Designing a nanobody against a Spo0A homolog

The target is a stage 0 sporulation protein A homolog from a Lachnospiraceae bacterium, possibly a single domain of it. The site is a largely helical surface, bordered by loops and a strand, that mixes charged and hydrophobic side chains.

Target sequence: MRHVLIADDMPTILEQAREIIGDRYRVTAATSGEEILATAQNGDPDVILLDMYLDQTDTTEVLKELKSNDATKTIPVIMTASDASVMEISRYYKAGACDFMKKPFVENILFRRIEVACALKEAGLYDLI

Starting nanobody: DVQLVESGGGSVQAGGSLRLSCAASGKTDDIVFMGWFRQAPGKEREGVAAGITFNGRTYYADSVKGRFTVSLDNAENTVYLQMNSLKPEDTALYYCAAAQYDSRGGGKSPVKLYWGQGTQVTVSS

Predicted structure:
């Protein structure tokens, strides 16, 4: 069973994700930059969904930390947001995010994007950082 | 089913360049990435590079980063691999792969890889 770490501080988003994918994936949550880094390192998730606008958190810095640490750098990171500009998405891609997905989540899209990210990692293929 | 046809392999001296291409045909809807794998004698097949069809991102093995460039032509269902600064250790049979997503998966992984026949790349010292 794949392990999905969801970094989002909105309880309704976390509840929605567990309802949609919780019977297919092991789902864990994190709500702060420190918690994200610790949970990623200790739990070794297969994929991280990282909210772009996590309260009181520089998510670009969190992404950079994940991608600079040998224990976590190979974990694919999908950025999530209710809305984002092409420029914002591009900046996260340059920082090492593999994909972007809009909230609220749609089951078939969420499942598909997780599986593609995991398949790329299983192929030994990492982003360009 | 997806059929894949590779071309562009050959022999070059170390430091040289080659360009591989691969076109997909058949049931090509829901291809989510196309890419390249390679297998040297006595080694396991390994991923080389891939391009994602729906967001344009490209991914590489660490060993080829900065030397190889993968690109996609989504309109032609074609993936390319530009290989520069080739080394003898790049010698391998290079396979095109296409990953197709099928949400109807009946207990199998919903991402299935289809493979070409392979094209030989040989890099001499």
């Amino acid at each position: 069973m794949r392990h999905v770490l969801i970094a989002d501080d909105m309880p309704t988003i976390l509840e929605q994700a567990r309802e949609i994918i919780g019977d297919r994936y092991r789902v864990t949550a994190a709500t702060s930059g420190e918690e994200i880094l610790a949970t990623a390192q200790n739990g070794d998730p297969d994929v991280i969904l990282l909210d772009m606008y996590l309260d009181q958190t520089d998510t670009t810095e969190v992404l950079k930390e994940l991608k600079s640490n040998d224990a976590t750098k190979t974990i694919p990171v999908i950025m999530t947001a209710s809305d984002a500009s092409v420029m914002e998405i591009s900046r996260y891609y340059k920082a090492g995010a593999c994909d972007f997905m809009k909230k609220p989540f749609v089951e078939n899209i969420l499942f598909r994007r997780i599986e593609v990210a995991c398949a790329l990692k299983e192929a030994g293929l990492y982003d360009l950082i | 089913d997806v059929q894949l046809v590779e071309s562009g392999g050959g022999s070059v001296q170390a430091g040289g360049s080659l360009r591989l291409s691969c076109a997909a045909s058949g049931k090509t809807d829901d291809i989510v990435f196309m890419g390249w794998f390679r297998q040297a004698p006595g080694k396991e097949r390994e991923g080389v590079a891939a391009g994602i069809t729906f967001n344009g991102r490209t991914y590489y093995a660490d060993s080829v980063k900065g030397r190889f460039t993968v690109s996609l032509d989504n309109a032609e269902n074609t993936v390319y691999l530009q290989m520069n600064s080739l080394k003898p250790e790049d010698t391998a049979l290079y396979y095109c792969a296409a990953a197709q997503y099928d949400s109807r998966g009946g207990g199998k992984s919903p991402v299935k890889l289809y493979w070409g026949q392979g094209t030989q790349v040989t890099v001499s010292s």

All structures and binding effects here are computed by a model, not measured. Residues are numbered sequentially along each chain, not by an antibody scheme. Each variant mutates the template, the best nanobody so far, and is compared with it.

What does Val111Lys do in CDR3?

Result: It is predicted to weaken binding greatly. Valine packs against target Glu115 and Ala119. Lysine forms a salt bridge with Glu115, but gives up the Ala119 contact and approaches the target's positive Arg2. Lost packing and repulsion probably outweigh the new ion pair.

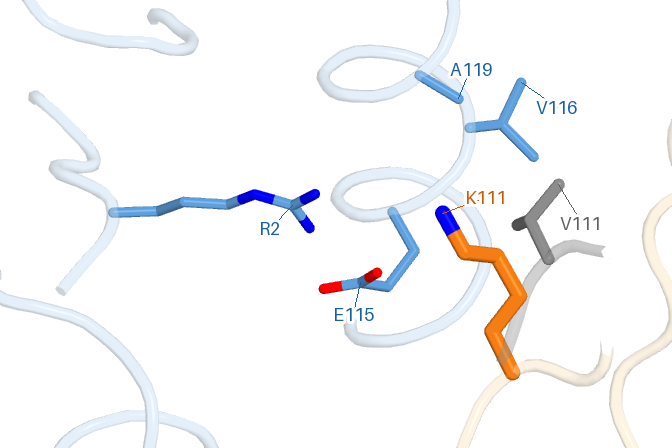
Val111Lys near target Arg2, Glu115 and Ala119, with the old side chain gray, the new one orange and target residues blue. Here and below, any dashes link polar atoms that lie close in one sampled model; the description keeps to bonds found in a majority of the models.

How does Tyr101Ile, also in CDR3, fare?

Result: The mutation is predicted to be damaging. Both side chains rest on target Arg112, although a flat ring may suit arginine better. Farther away, binder Asn55 and Arg57 lose hydrogen bonds to target Asp99 and Ala97.

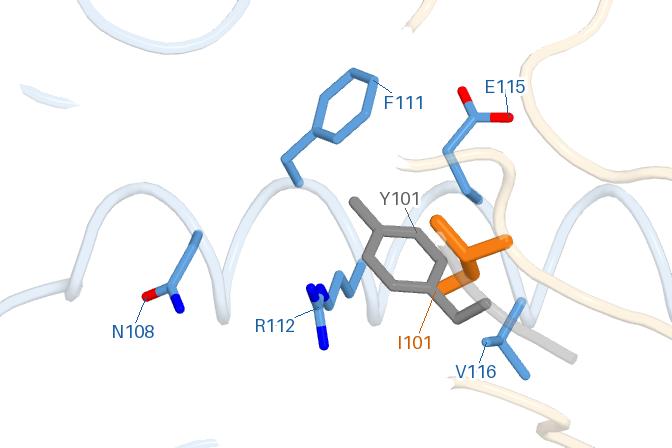
Tyr101Ile beside target Phe111, Arg112 and Glu115.

What follows from Asp30Asn in CDR1?

Result: It is predicted to be tolerated. Aspartate forms a salt bridge with target Arg112, which neutral asparagine only grazes, so that pairing seems to contribute little. The template keeps aspartate.

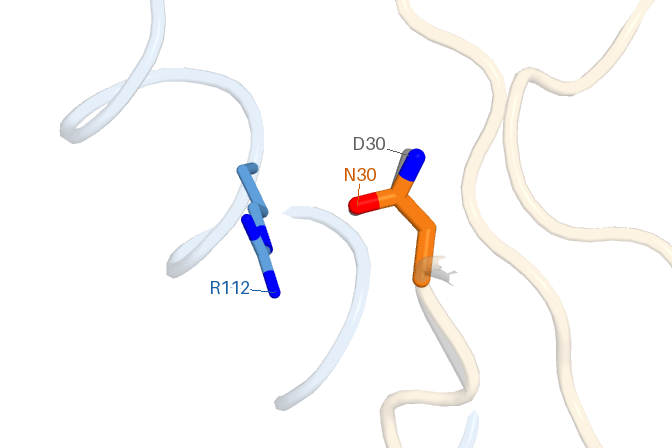
Asp30Asn beside target Arg112.

What happens with Asn55Lys in CDR2?

Result: Binding is predicted to weaken. Asparagine hydrogen-bonds to target Asp99 and the Cys98 backbone. Lysine makes a salt bridge with Asp99 and hydrogen bonds to target Tyr93 and the Phe100 backbone, but its charge sits near target Arg113. That repulsion may cancel the gains.

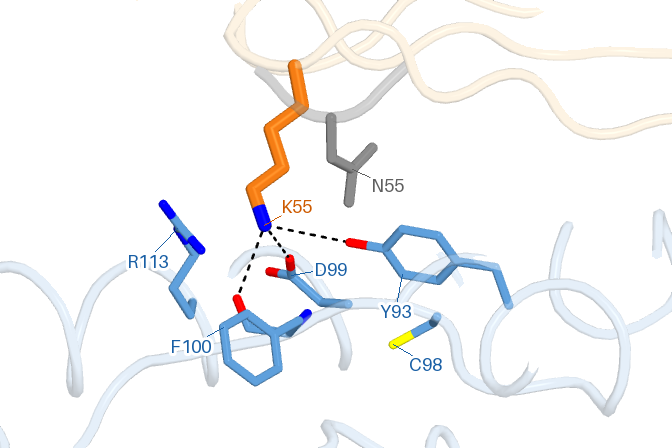
Asn55Lys among target Tyr93, Cys98, Asp99, Phe100 and Arg113.

How does the interface respond to Phe33Ile in CDR1?

Result: The change is predicted to be damaging. Isoleucine keeps phenylalanine's contact with target Leu120 and adds Val116, so local packing does not explain the decline. Elsewhere the picture is mixed: binder Tyr60 gains a backbone hydrogen bond, while binder Arg57 and Val111 lose contacts.

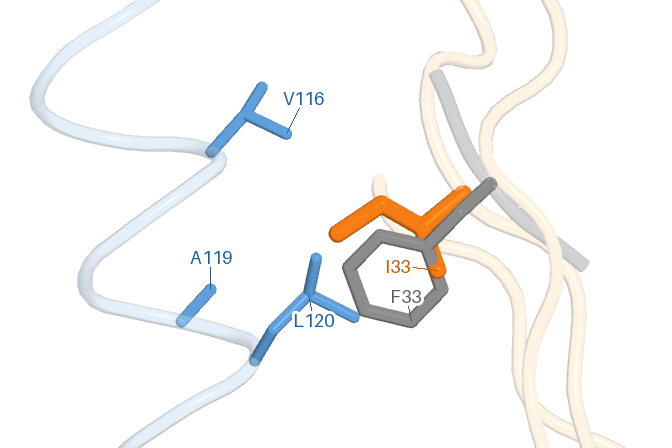
Phe33Ile near target Val116, Ala119 and Leu120.

What does Ile52Val do in CDR2?

Result: It is predicted to strengthen binding, and this variant becomes the template. Both residues pack against target Leu120, so the contacts offer no clear reason. The slightly smaller side chain may simply fit more easily.

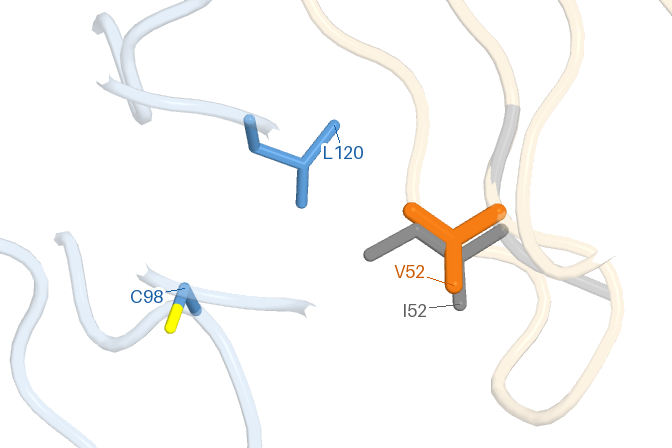
Ile52Val near target Cys98 and Leu120.

What is the effect of Tyr101Arg in CDR3?

Result: Weaker binding is predicted. In this template, tyrosine lies against target Arg112 and Glu115. Arginine forms a salt bridge with Glu115 but brings positive charge close to Arg112, and the nanobody shifts on the target. Together with the isoleucine variant, this suggests that a neutral aromatic ring suits the position.

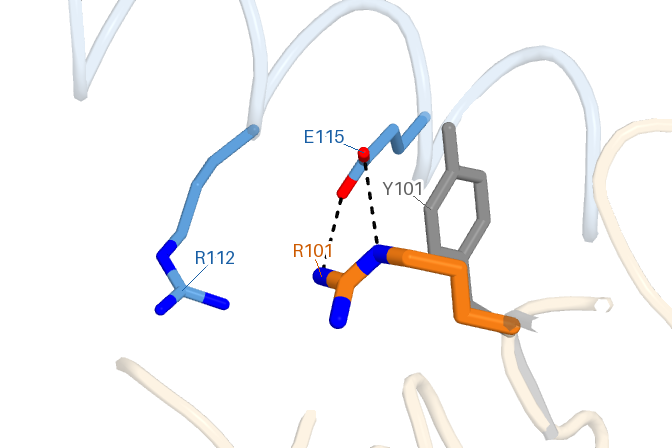
Tyr101Arg beside target Arg112 and Glu115, with the old binder overlaid on the new pose.

How does Phe33Val fare in CDR1?

Result: It is predicted to be tolerated, and is not carried forward. Phenylalanine now spans target Ala119, Leu120 and Leu125, whereas valine reaches only Leu120. The nanobody repositions, and new packing by binder Val52, Phe54 and Tyr59 may offset the losses. The ring appears dispensable, though why isoleucine does worse on the earlier template is unclear.

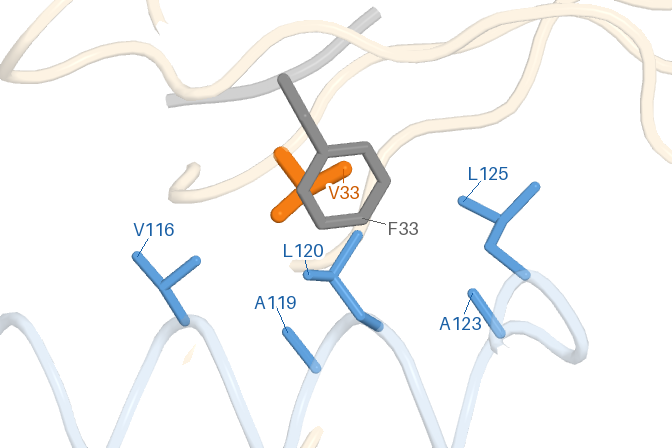
Phe33Val near target Ala119, Leu120 and Leu125.

What about Val32Ile, next door in CDR1?

Result: This mutation is predicted to be severely damaging. Either residue contacts target Val116, and the only loss is between binder Tyr59 and target Asp127. These contacts do not account for so large an effect, though there may be little room for an extra carbon.

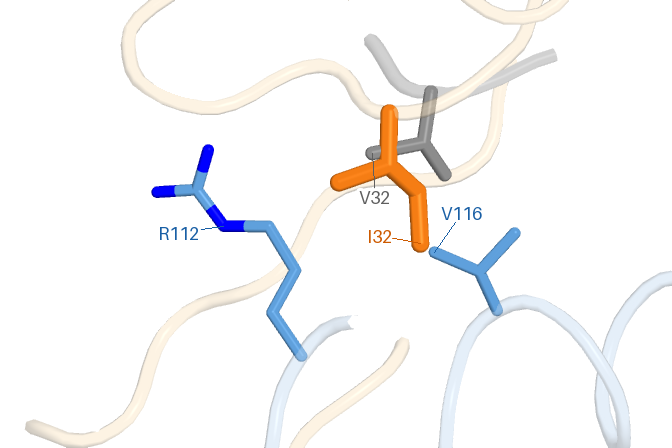
Val32Ile beside target Arg112 and Val116.

What does Val52Pro do in CDR2?

Result: It is predicted to weaken binding. Valine packs on target Leu120, while proline makes no lasting contact. The nanobody shifts, and binder Phe33 and Phe37 leave target Ala119 and Ala123, respectively. Proline's constrained backbone may reshape the loop.

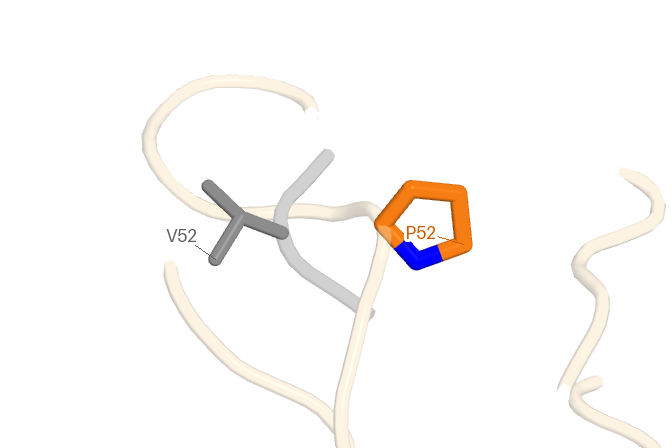
Val52Pro, with the old binder overlaid on the new pose and no target residue near enough to draw.

What comes of Val111Ala in CDR3?

Result: A large loss of binding is predicted. Alanine no longer reaches target Ala119 and only brushes Glu115, which binder Pro110 also stops touching. A lone methyl group is probably too small to cover this part of the helix.

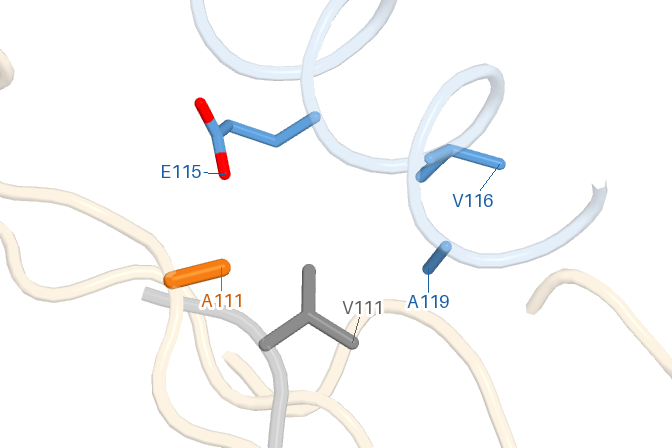
Val111Ala near target Glu115, Val116 and Ala119.

How does Pro110Tyr affect CDR3?

Result: It is predicted to be advantageous and joins the template. Proline packs against target Glu115, while tyrosine only skims Glu115 and Arg24. The benefit may be indirect, since binder Val32, Tyr101 and Val111 gain packing on target Arg112, Phe111 and Val116, respectively. Removing proline could let the loop settle against the helix.

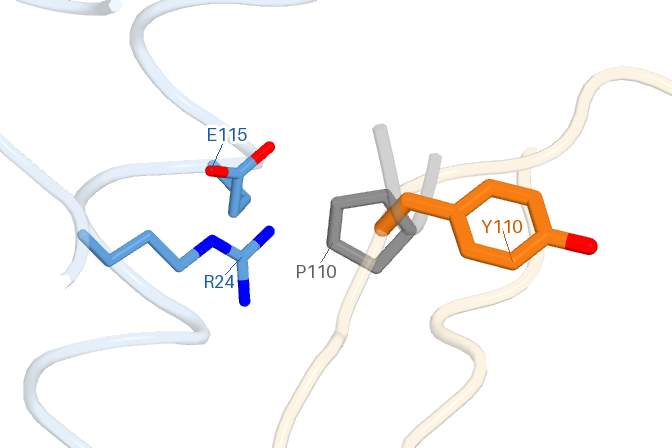
Pro110Tyr near target Arg24 and Glu115.

What happens with Phe54Tyr/Leu113Tyr, in CDR2 and CDR3?

Result: The pair is predicted to strengthen binding, and both mutations enter the template. Binder Tyr54 keeps the ring's packing on target Arg113 and Val116, and its hydroxyl allows a hydrogen bond to Asp99. Binder Tyr113 lightly touches target Ala119 and Ala123, where leucine made no stable contact. Neither mutation is tested alone, so the credit cannot be assigned.

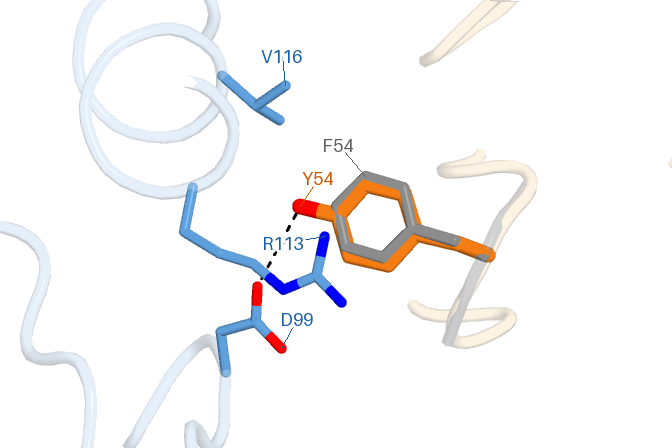
Phe54Tyr beside target Asp99, Arg113 and Val116.

What is the effect of Arg57Tyr in CDR2?

Result: Predicted binding is about the same, and the template keeps arginine. Tyrosine preserves packing on target Tyr93 but lacks arginine's salt bridge with Asp127 and hydrogen bond to the Ala97 backbone. Those polar links appear optional.

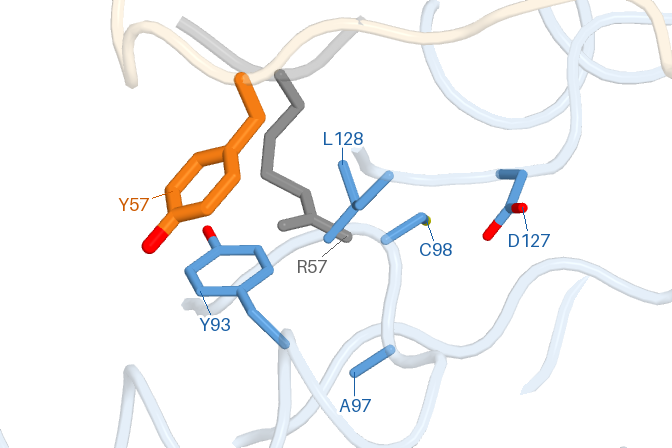
Arg57Tyr near target Tyr93, Ala97 and Asp127.

How does Val111Asn fare in CDR3?

Result: It is predicted to be damaging. Asparagine hydrogen-bonds to the backbone of target Glu115 but loses valine's packing on Glu115 and Ala119. Binder Val32 and Phe33 also lose contacts. With the lysine and alanine variants, this points to a need for compact hydrophobic bulk.

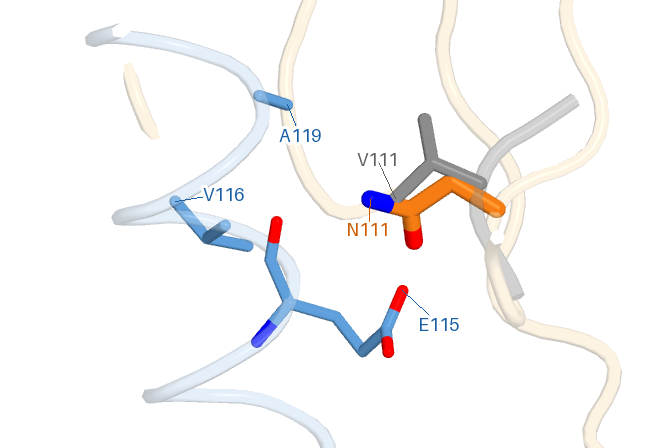
Val111Asn near target Glu115, Val116 and Ala119.

What does Tyr59Ile do in CDR2?

Result: It is predicted to be tolerated and is not adopted. Isoleucine gives up tyrosine's hydrogen bond to the target Cys98 backbone and its packing on Cys98 and Asp127, but still contacts Leu120, Leu125 and Tyr126. Covering this hydrophobic patch seems to matter more than the hydroxyl.

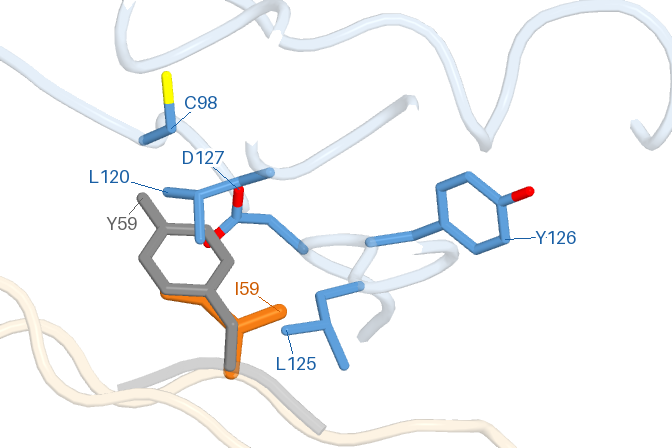
Tyr59Ile among target Cys98, Leu120, Leu125, Tyr126 and Asp127.

The best design carries Ile52Val/Phe54Tyr/Pro110Tyr/Leu113Tyr. It is predicted to bind far better than the starting nanobody, with a confidently modelled interface in which binder Tyr110 packs against target Arg24, Phe111 and Glu115.

Final nanobody: DVQLVESGGGSVQAGGSLRLSCAASGKTDDIVFMGWFRQAPGKEREGVAAGVTYNGRTYYADSVKGRFTVSLDNAENTVYLQMNSLKPEDTALYYCAAAQYDSRGGGKSYVKYYWGQGTQVTVSS

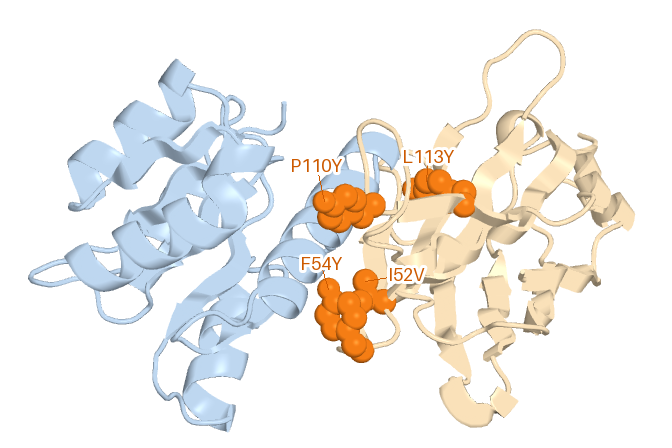
The final complex, with the target pale blue, the binder pale orange and side chains that differ from the start as orange spheres.

For this target, the predictions favor close-fitting, neutral side chains along the helix from Phe111 to Ala123. Binder positions 32 and 111 are the most sensitive, and both favor valine, against target Val116 and Glu115/Ala119, respectively. Valine is also preferred at binder position 52, and tyrosine at 101 and 110. Tyrosines at 54 and 113 are favored as a pair, with the binder's neutral Asn55 bonding to target Asp99.

Binder position 59 accepts tyrosine or isoleucine over the target's Leu120 and Leu125, and position 33 accepts phenylalanine or valine, though isoleucine fares worse there. The salt bridges from binder positions 30 and 57 each appear expendable.

The predictions argue against adding positive charge at binder positions 55, 101 and 111, because each acidic partner on the target has an arginine nearby. They also disfavor proline at 52, enlarging Val32, and making Val111 smaller or polar.